# A nanobody against a Vibrio glycosyltransferase

The surface covered by this nanobody combines a loop rich in polar side chains, a short stretch of strand and the neighbouring helical segments. It belongs to a glycosyltransferase family 32 protein from Vibrio metschnikovii. All structures and outcomes here were computed rather than measured, with each mutation judged by how a model rated the predicted interface.

Target sequence: MNKTIHAIWLGKKMTPLSFACVDDWHKQGYTVRVWTEQDEQIIHWIECCEFAQACFRRGLYAFVTDYLRLKVLQAYGGLYLDTDVTIQKDPFYLFNNCKFSVGYEDNNHLGTAIIYSDSNSIILQALIDFYEIEILSSSLYMGPGIMTEIVINRHWQEKEKVCLYSPDYFYAYQGEALSFHKPENSHLIHWFQHSWKNPRKEVYLKSKHLSLMGRFYVWQKSLFRFKRNK

Starting nanobody: EVQLVESGGGLVQPGGSLRLSCTTSTSIFRILAMGWYRQAPGKQRELVASINSGGSPNYADSMKGRFTISRDNARNTVFLEMNNLTTEDTAVYYCNAQIVGRNGLISIYWGQGTQVTVSS

Predicted complex (target, then binder):
């Protein structure tokens, strides 16, 4: 089992909170690699995926990293964490008997902030294929939606040893302001789930799969919404 | 160990309606979600609708407005109400359940399927 923790940070300098989370992983004794656009391999992988390139040009870094985390895990194996995840208990024994593992972020969707994988997982390859081949003709663009589509809706969880964990293991925090009581089973906590939303940048994500007329319609609606919200 | 019992399929004319039901043998406290998938001849199985333990539904985009999923917690039963059916809705419909095990791992169980045929 590879016990390396991988994180990806693109764009500006790492925020103090993200730096503190990653530093805490180091202080707990984990082997940590943080990937950035200074790594030639990262740039190469972005260039190999049209969706990732388009998102990178637009500053949609969360969506670029949704793809890149899969490539990193295919190359090296181990555990991918978003930089707003804290480690409450050592999670690695949870992955002993599976090639691929994620948890439910709610009762409907698998999360992508926390992914364990062997480098040879066939689910990992199916996810990469979705980003490289299908995504530009699909209405899906959110990482959890894509993960759920491949693993659950297309039955890929039946094709190799997969561990799917209930929300209390990885995703117990749901935005509570004052009274969050961490469940005993929480090994990881993901603290920030929807920080990417920017109406101006949503046009590409919502229209990439449409005809020219559909793209114009989405563009026109976003321009009208933007004027009304100011 | 978990059993899913489906009923309500059959033959219906275009524009007609059907109500599918699926009952599970397990405790409601172990059920994360239940749902309906369908498989037409020569096609992959696709999500139709799911409903979580709190009663929140999720629909595939193509099913919105015609199909309604609901849940009776007292009977551990999930219903799919299908309206304005067309021949393209002809498929085997499968119930599934996502069940939380003792070690926190999710297991996914499937029913045997019920045939829905839309034909004039």
């Amino acid at each position: 089992m590879n016990k390396t923790i991988h994180a990806i940070w693109l764009g500006k300098k790492m925020t103090p909170l993200s730096f503190a989370c990653v530093d805490d992983w180091h202080k707990q004794g984990y082997t940590v690699r943080v990937w950035t656009e200074q790594d030639e391999q990262i740039i190469h992988w972005i260039e190999c995926c049209e969706f990732a390139q388009a998102c990178f040009r637009r500053g949609l870094y969360a969506f670029v990293t949704d793809y890149l985390r899969l490539k990193v895990l295919q190359a090296y194996g181990g555990l991918y964490l978003d930089t707003d995840v804290t480690i409450q208990k050592d999670p690695f024994y949870l992955f002993n008997n599976c090639k691929f593992s994620v948890g439910y972020e709610d009762n409907n969707h698998l999360g992508t902030a926390i992914i364990y994988s062997d480098s040879n997982s066939i689910i990992l390859q199916a996810l990469i294929d979705f980003y490289e081949i299908e995504i530009l003709s699909s209405s899906l663009y959110m990482g959890p939606g894509i993960m759920t589509e491949i693993v659950i809706n297309r039955h890929w969880q039946e094709k190799e040893k997969v561990c799917l964990y209930s929300p209390d293991y990885f995703y117990a925090y749901q935005g509570e302001a004052l009274s969050f009581h961490k469940p005993e089973n929480s090994h990881l906590i993901h603290w920030f789930q929807h920080s990417w939303k920017n109406p101006r940048k949503e046009v590409y994500l919502k229209s990439k799969h449409l005809s020219l007329m559909g793209r114009f319609y989405v563009w026109q609606k976003s321009l009208f919404r933007f004027k009304r919200n100011k | 160990e978990v059993q899913l019992v489906e009923s309500g399929g059959g033959l219906v004319q275009p524009g007609g309606s059907l109500r599918l039901s699926c009952t599970t043998s397990t405790s409601i406290f172990r059920i994360l979600a239940m749902g309906w998938y369908r498989q037409a001849p020569g096609k992959q199985r696709e999500l139709v609708a799911s409903i979580n333990s709190g009663g929140s539904p999720n629909y595939a985009d193509s099913m919105k407005g015609r199909f309604t999923i609901s849940r009776d917690n007292a009977r551990n039963t999930v219903f799919l109400e299908m309206n304005n059916l067309t021949t393209e809705d002809t498929a085997v419909y499968y119930c599934n359940a996502q069940i939380v095990g003792r070690n926190g791992l999710i297991s996914i169980y499937w029913g045997q399927g019920t045939q829905v045929t839309v034909s004039s």

Residues are numbered sequentially along each chain, not by an antibody scheme. At the start, the binder's CDR1 and CDR2 lay against the target loop containing Tyr104, Asn107, Asn108 and His109. CDR3 ran along the target from Cys163 to Tyr169, while framework residues met target Asn153 and His155. Each variant was made from the template, meaning the best design so far, and compared with it.

## Ser50→Asp

With Ser50→Asp in CDR2, the nanobody was less likely to bind, by the model. The serine had only grazed target Asn108, and the aspartate variant could not be placed with confidence. A charge that is partly buried without adequate partners is costly, but with no reliable structure that explanation remained a guess. Ser50 stayed.

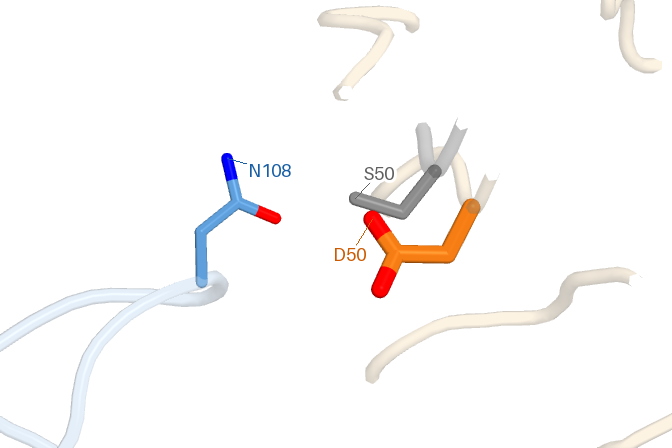
Ser50→Asp beside target Asn108, with the old side chain in gray, the new one in orange and the target in blue. Each close-up shows one of several predicted models, with close polar atoms joined by dashes; the text follows the consensus of the predictions, so the two can differ.

## Ala33→Asn

The CDR1 mutation Ala33→Asn brought a predicted gain. Alanine had made only marginal contact with target Asn107, whereas asparagine hydrogen-bonded to that residue's backbone and to target Asn108. An amide can both donate and accept hydrogen bonds, which probably suited this polar loop better than a methyl group. The variant became the template.

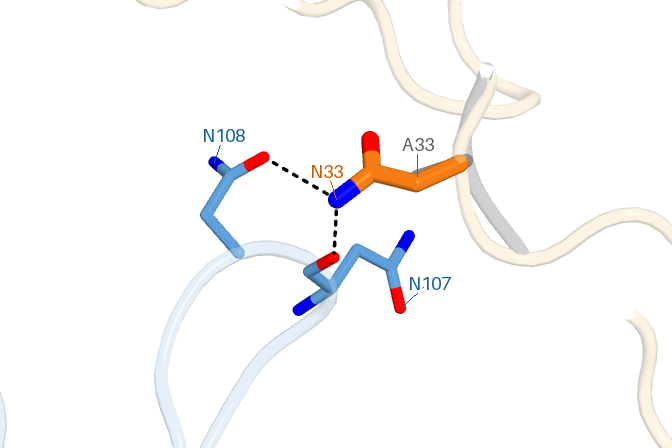
Ala33→Asn with target Asn107 and Asn108.

## Leu105→Gln

Leu105→Gln, in CDR3, scored far below the template. Leucine had packed against target Cys163 and Tyr165. Glutamine kept those contacts and added a hydrogen bond to Tyr165, against which binder Ile106 now also packed. The contacts alone did not explain the loss, although a nonpolar side chain may cover this cysteine and aromatic ring more favorably than an amide. Leucine was retained.

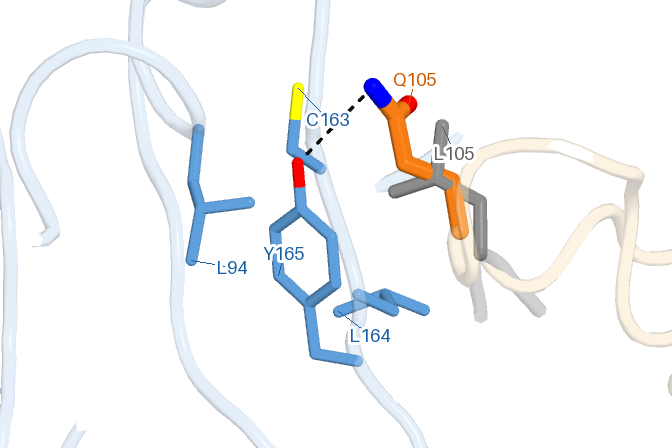
Leu105→Gln with target Leu94, Cys163, Leu164 and Tyr165.

## Gln98→His

The variant carrying Gln98→His in CDR3 was expected to be a stronger binder. Like glutamine, histidine packed on target Tyr104 and hydrogen-bonded to it, but it also reached target Ile152. Its flat ring plausibly supplied more packing surface while preserving the polar contact. Elsewhere, binder Gly104 gained a backbone hydrogen bond to target Ser166, and binder Arg45 lost a hydrogen bond to target His155. His98 was carried forward.

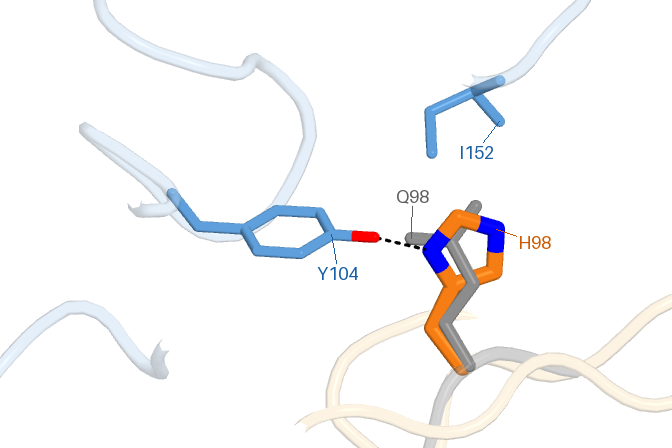
Gln98→His with target Tyr104 and Ile152.

## Ile106→Ser

A large predicted loss followed Ile106→Ser in CDR3. Isoleucine had packed against target Tyr104, Leu164 and Ser166, and its backbone had hydrogen-bonded to that of Leu164. With serine, the model found no convincing arrangement of the complex. The small polar side chain presumably gave up the nonpolar packing that supported this backbone pairing. The template was unchanged.

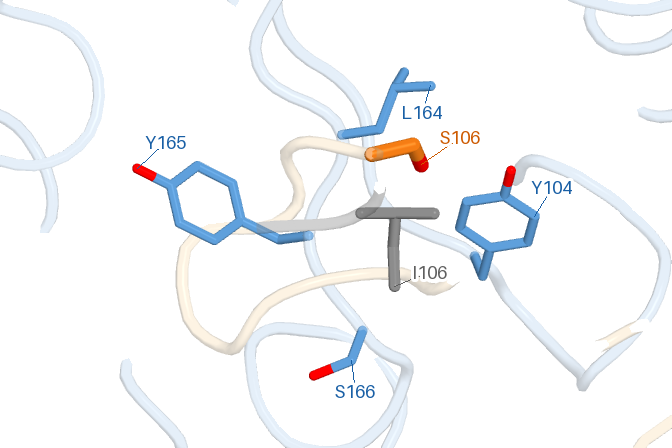
Ile106→Ser, laid onto the earlier design's pose, with target Tyr104, Leu164, Tyr165 and Ser166.

## Asn58→Glu

Asn58→Glu in CDR2 made binding more likely, by the model. Asparagine had scarcely reached target His109, while the longer glutamate hydrogen-bonded to it and packed on target Asn108. Extra reach and a carboxylate able to accept a bond from histidine offered a reasonable explanation. Binder Asn52 also gained a hydrogen bond to Asn108, although binder Tyr37 lost its bond to target Asn153. Glu58 joined the template.

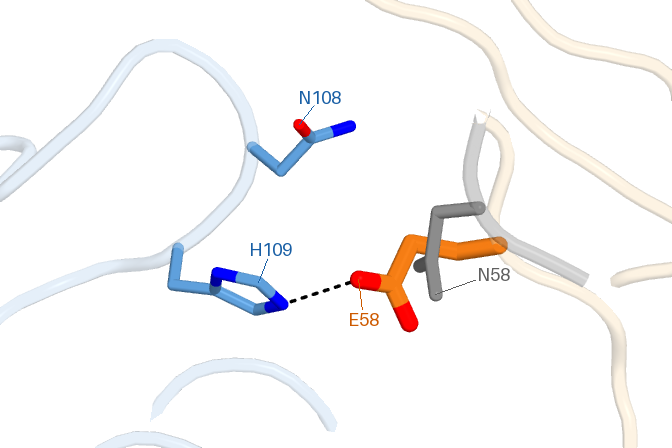
Asn58→Glu with target Asn108 and His109.

## Ile106→Leu

The Ile106→Leu variant was expected to be a much weaker binder. No dependable pose emerged to replace isoleucine's packing on target Tyr104, Leu164 and Ser166. Since leucine matches isoleucine in size and is similarly nonpolar, the result pointed to shape. Isoleucine branches at the β-carbon, which favors an extended backbone, whereas leucine branches farther out and serine not at all. Ile106 remained.

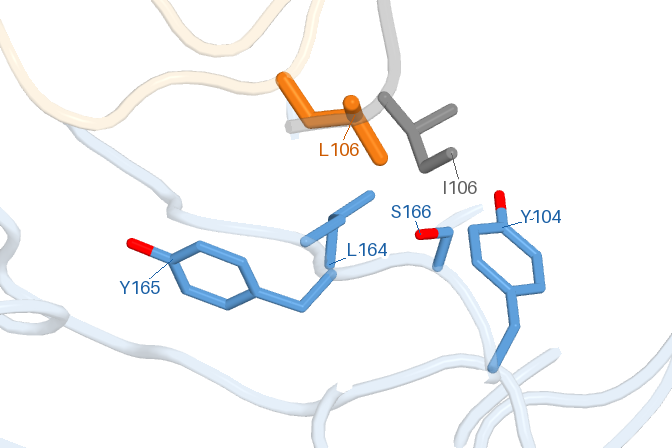
Ile106→Leu with target Tyr104, Leu164, Tyr165 and Ser166.

## Glu58→Tyr and His98→Ala

Together, Glu58→Tyr and His98→Ala scored far below the template. Tyrosine made no stable contact where glutamate had engaged target Asn108 and His109. Alanine merely brushed target Tyr104, giving up histidine's hydrogen bond to it and the packing on target Ile152. Binder Tyr37 and Arg45 also lost contacts with target His155, as did binder Leu47 with target Asn153. This variant alone could not apportion the loss, and neither mutation was kept.

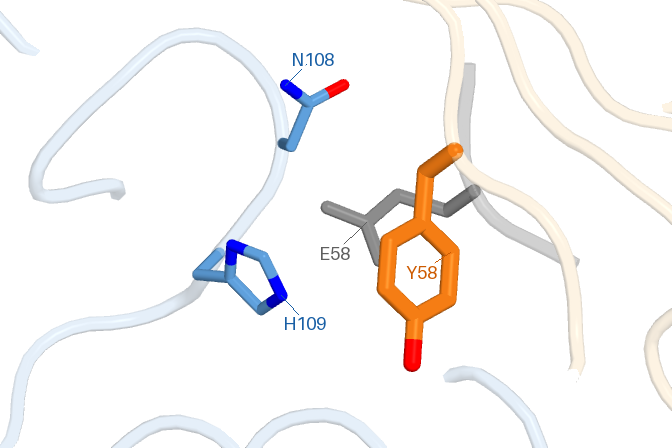
Glu58→Tyr with target Asn108 and His109.

## Glu58→His and Leu105→Gln

Pairing Glu58→His with Leu105→Gln gave a large predicted loss. Histidine held no lasting contact with the target, while glutamine again packed on target Cys163 and Tyr165 and hydrogen-bonded to the latter. Binder Tyr37 regained its bond to target Asn153, but binder Arg45, Asn52 and Asp61 lost theirs to target His155, Asn108 and Ser139, respectively. Because Leu105→Gln had already fared badly alone, the share due to His58 was uncertain. Both were discarded.

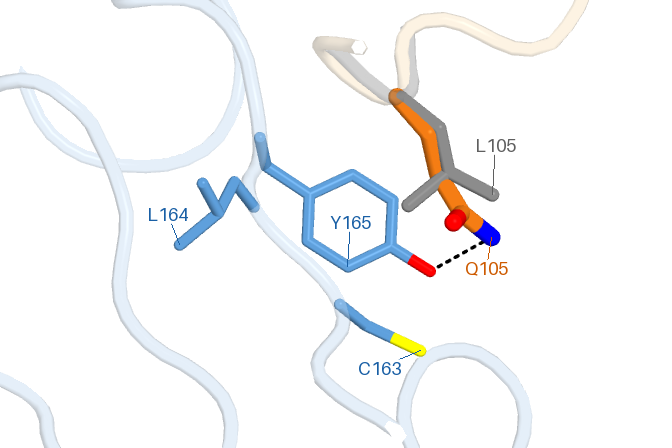
Leu105→Gln with target Cys163, Leu164 and Tyr165.

## Glu58→Tyr

On its own, Glu58→Tyr left the nanobody much less likely to bind, by the model. Tyrosine packed on target His109 but lacked glutamate's hydrogen bond to it and the contact with target Asn108. Other contacts shifted both ways: binder Ser50 bonded to Asn108 in place of Asn52, for example, and binder Tyr37 and Arg45 lost contacts with target His155. A bulky ring seemed a poor substitute for the carboxylate, so Glu58 stayed. This mutation could have accounted for the earlier loss with His98→Ala, leaving the alanine's effect unresolved.

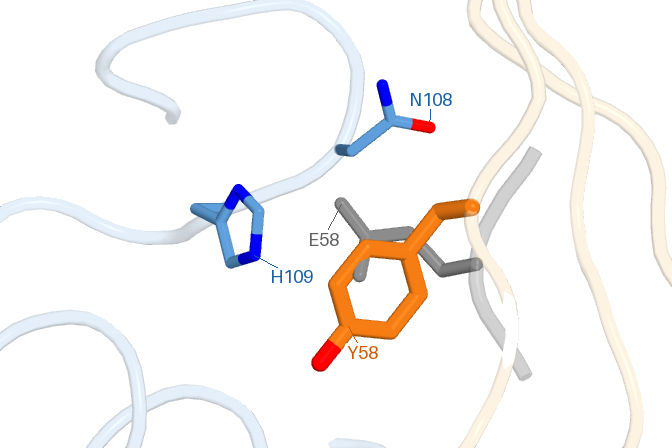
Glu58→Tyr with target Asn108 and His109.

## Asn33→Val and Ser53→Phe

The combination of Asn33→Val in CDR1 and Ser53→Phe in CDR2 was expected to be a weaker binder. Asn33 had hydrogen-bonded to the backbone of target Asn107, and Ser53 had bonded to the same residue. Valine only packed against it, phenylalanine found no consistent partner, and binder Glu58 lost its packing on target Asn108. Removing polar partners from this loop was the likely cause, though neither mutation was isolated. The template stood.

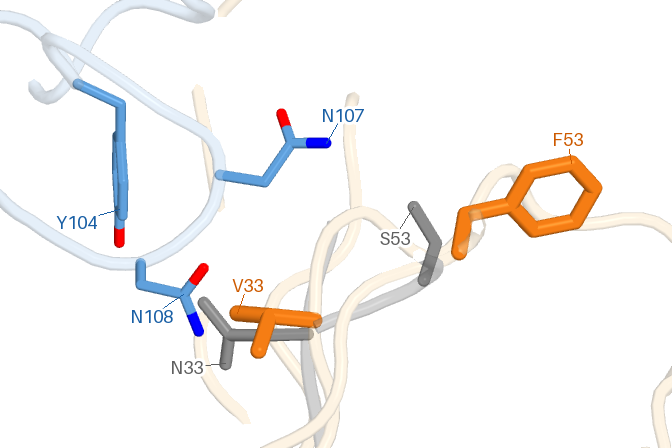
Asn33→Val and Ser53→Phe with target Tyr104, Asn107 and Asn108.

## Ser56→Leu

Ser56→Leu in CDR2 scored about level with the template. Both side chains lay at the fringe of the interface, only just meeting target Asn108, and binder Glu58 lost its packing on that residue. The added bulk apparently found nothing useful to cover. Serine was kept.

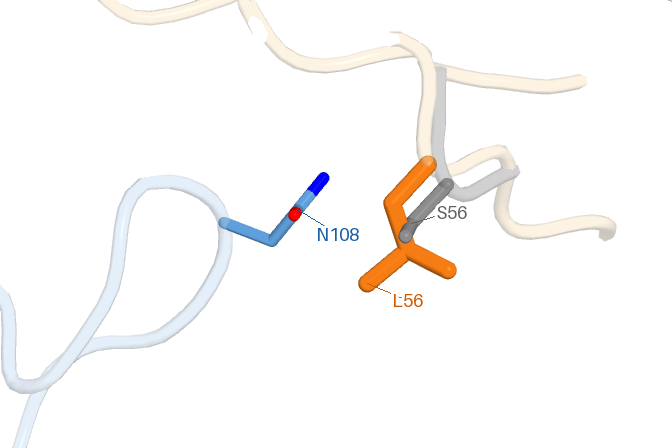
Ser56→Leu with target Asn108.

## Ser50→Asn and Ile106→Val

Introducing Ser50→Asn with Ile106→Val produced a predicted gain. Asparagine turned a glancing contact with target Asn108 into a hydrogen bond, and unlike the aspartate tried earlier it was neutral and could act as a donor. Valine preserved the packing on target Tyr104, Leu164 and Ser166 and the backbone bond to Leu164, consistent with a preference for β-branching.

Binder Tyr37 gained a hydrogen bond to target Asn153 and binder His98 packed on target Tyr104, while binder Glu58 lost its packing on Asn108. Neither mutation could be credited separately, and both entered the template.

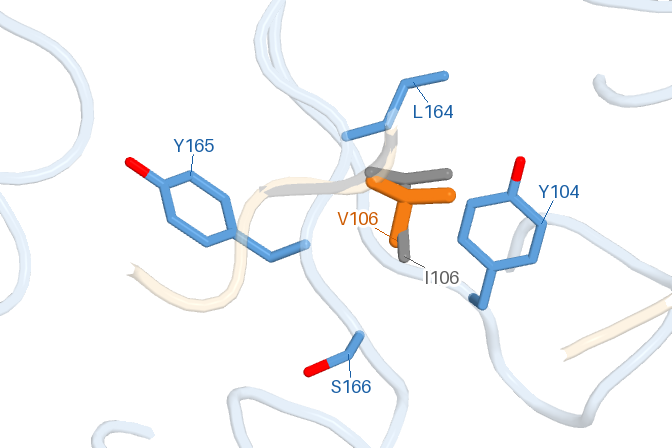
Ile106→Val with target Tyr104, Leu164, Tyr165 and Ser166.

## Leu32→Phe

With Leu32→Phe in CDR1, the design scored far below the template. Leucine had packed on target Tyr104, Asn107 and Pro167, but phenylalanine lost the contact with Asn107. Binder Tyr37 lost contacts with target Asn153 and His155, binder Arg45 exchanged its backbone bond to His155 for another hydrogen bond, and binder Glu58 gained a bond to target Asn108. These scattered changes suggested that the larger ring disturbed the nanobody's seating. Leucine was retained.

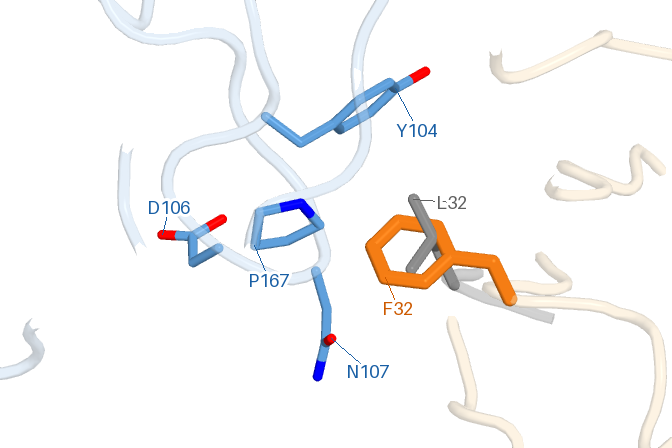
Leu32→Phe with target Tyr104, Asp106, Asn107 and Pro167.

## The resulting design

The best design carried Ala33→Asn, Ser50→Asn, Asn58→Glu, Gln98→His and Ile106→Val. It scored far above the starting nanobody, and its interface was predicted with confidence.

Final nanobody: EVQLVESGGGLVQPGGSLRLSCTTSTSIFRILNMGWYRQAPGKQRELVANINSGGSPEYADSMKGRFTISRDNARNTVFLEMNNLTTEDTAVYYCNAHIVGRNGLVSIYWGQGTQVTVSS

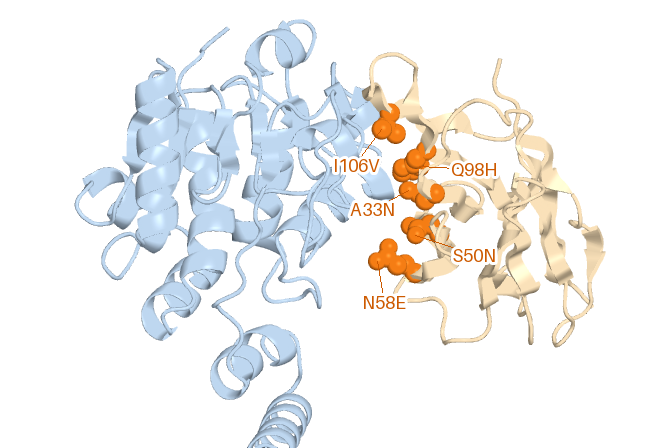
The whole final complex, with the target in pale blue, the binder in pale orange and side chains that differ from the start as orange spheres.

## What the target wants from a binder

Along the target loop from Asn107 to His109, the predictions favored hydrogen-bonding side chains: asparagine at binder position 33 and glutamate at 58, accompanied by Asn50, Asn52 and Ser53. They disfavored aspartate at 50, tyrosine at 58 and the joint replacement of 33 and 53 with nonpolar residues. Leucine at 56 made little difference.

Around target Tyr104 and the stretch from Cys163 to Pro167, the predictions favored closely fitted packing. This meant leucine at binder positions 32 and 105, histidine at 98, and a β-branched isoleucine or valine at 106, where the backbone paired with target Leu164. Phenylalanine at 32, glutamine at 105 and serine or leucine at 106 were the changes to avoid. Binder framework residues Tyr37, Arg45, Leu47 and Trp110 completed the modelled interface at target Asn153 and His155, but were never varied, so their preferences remained untested.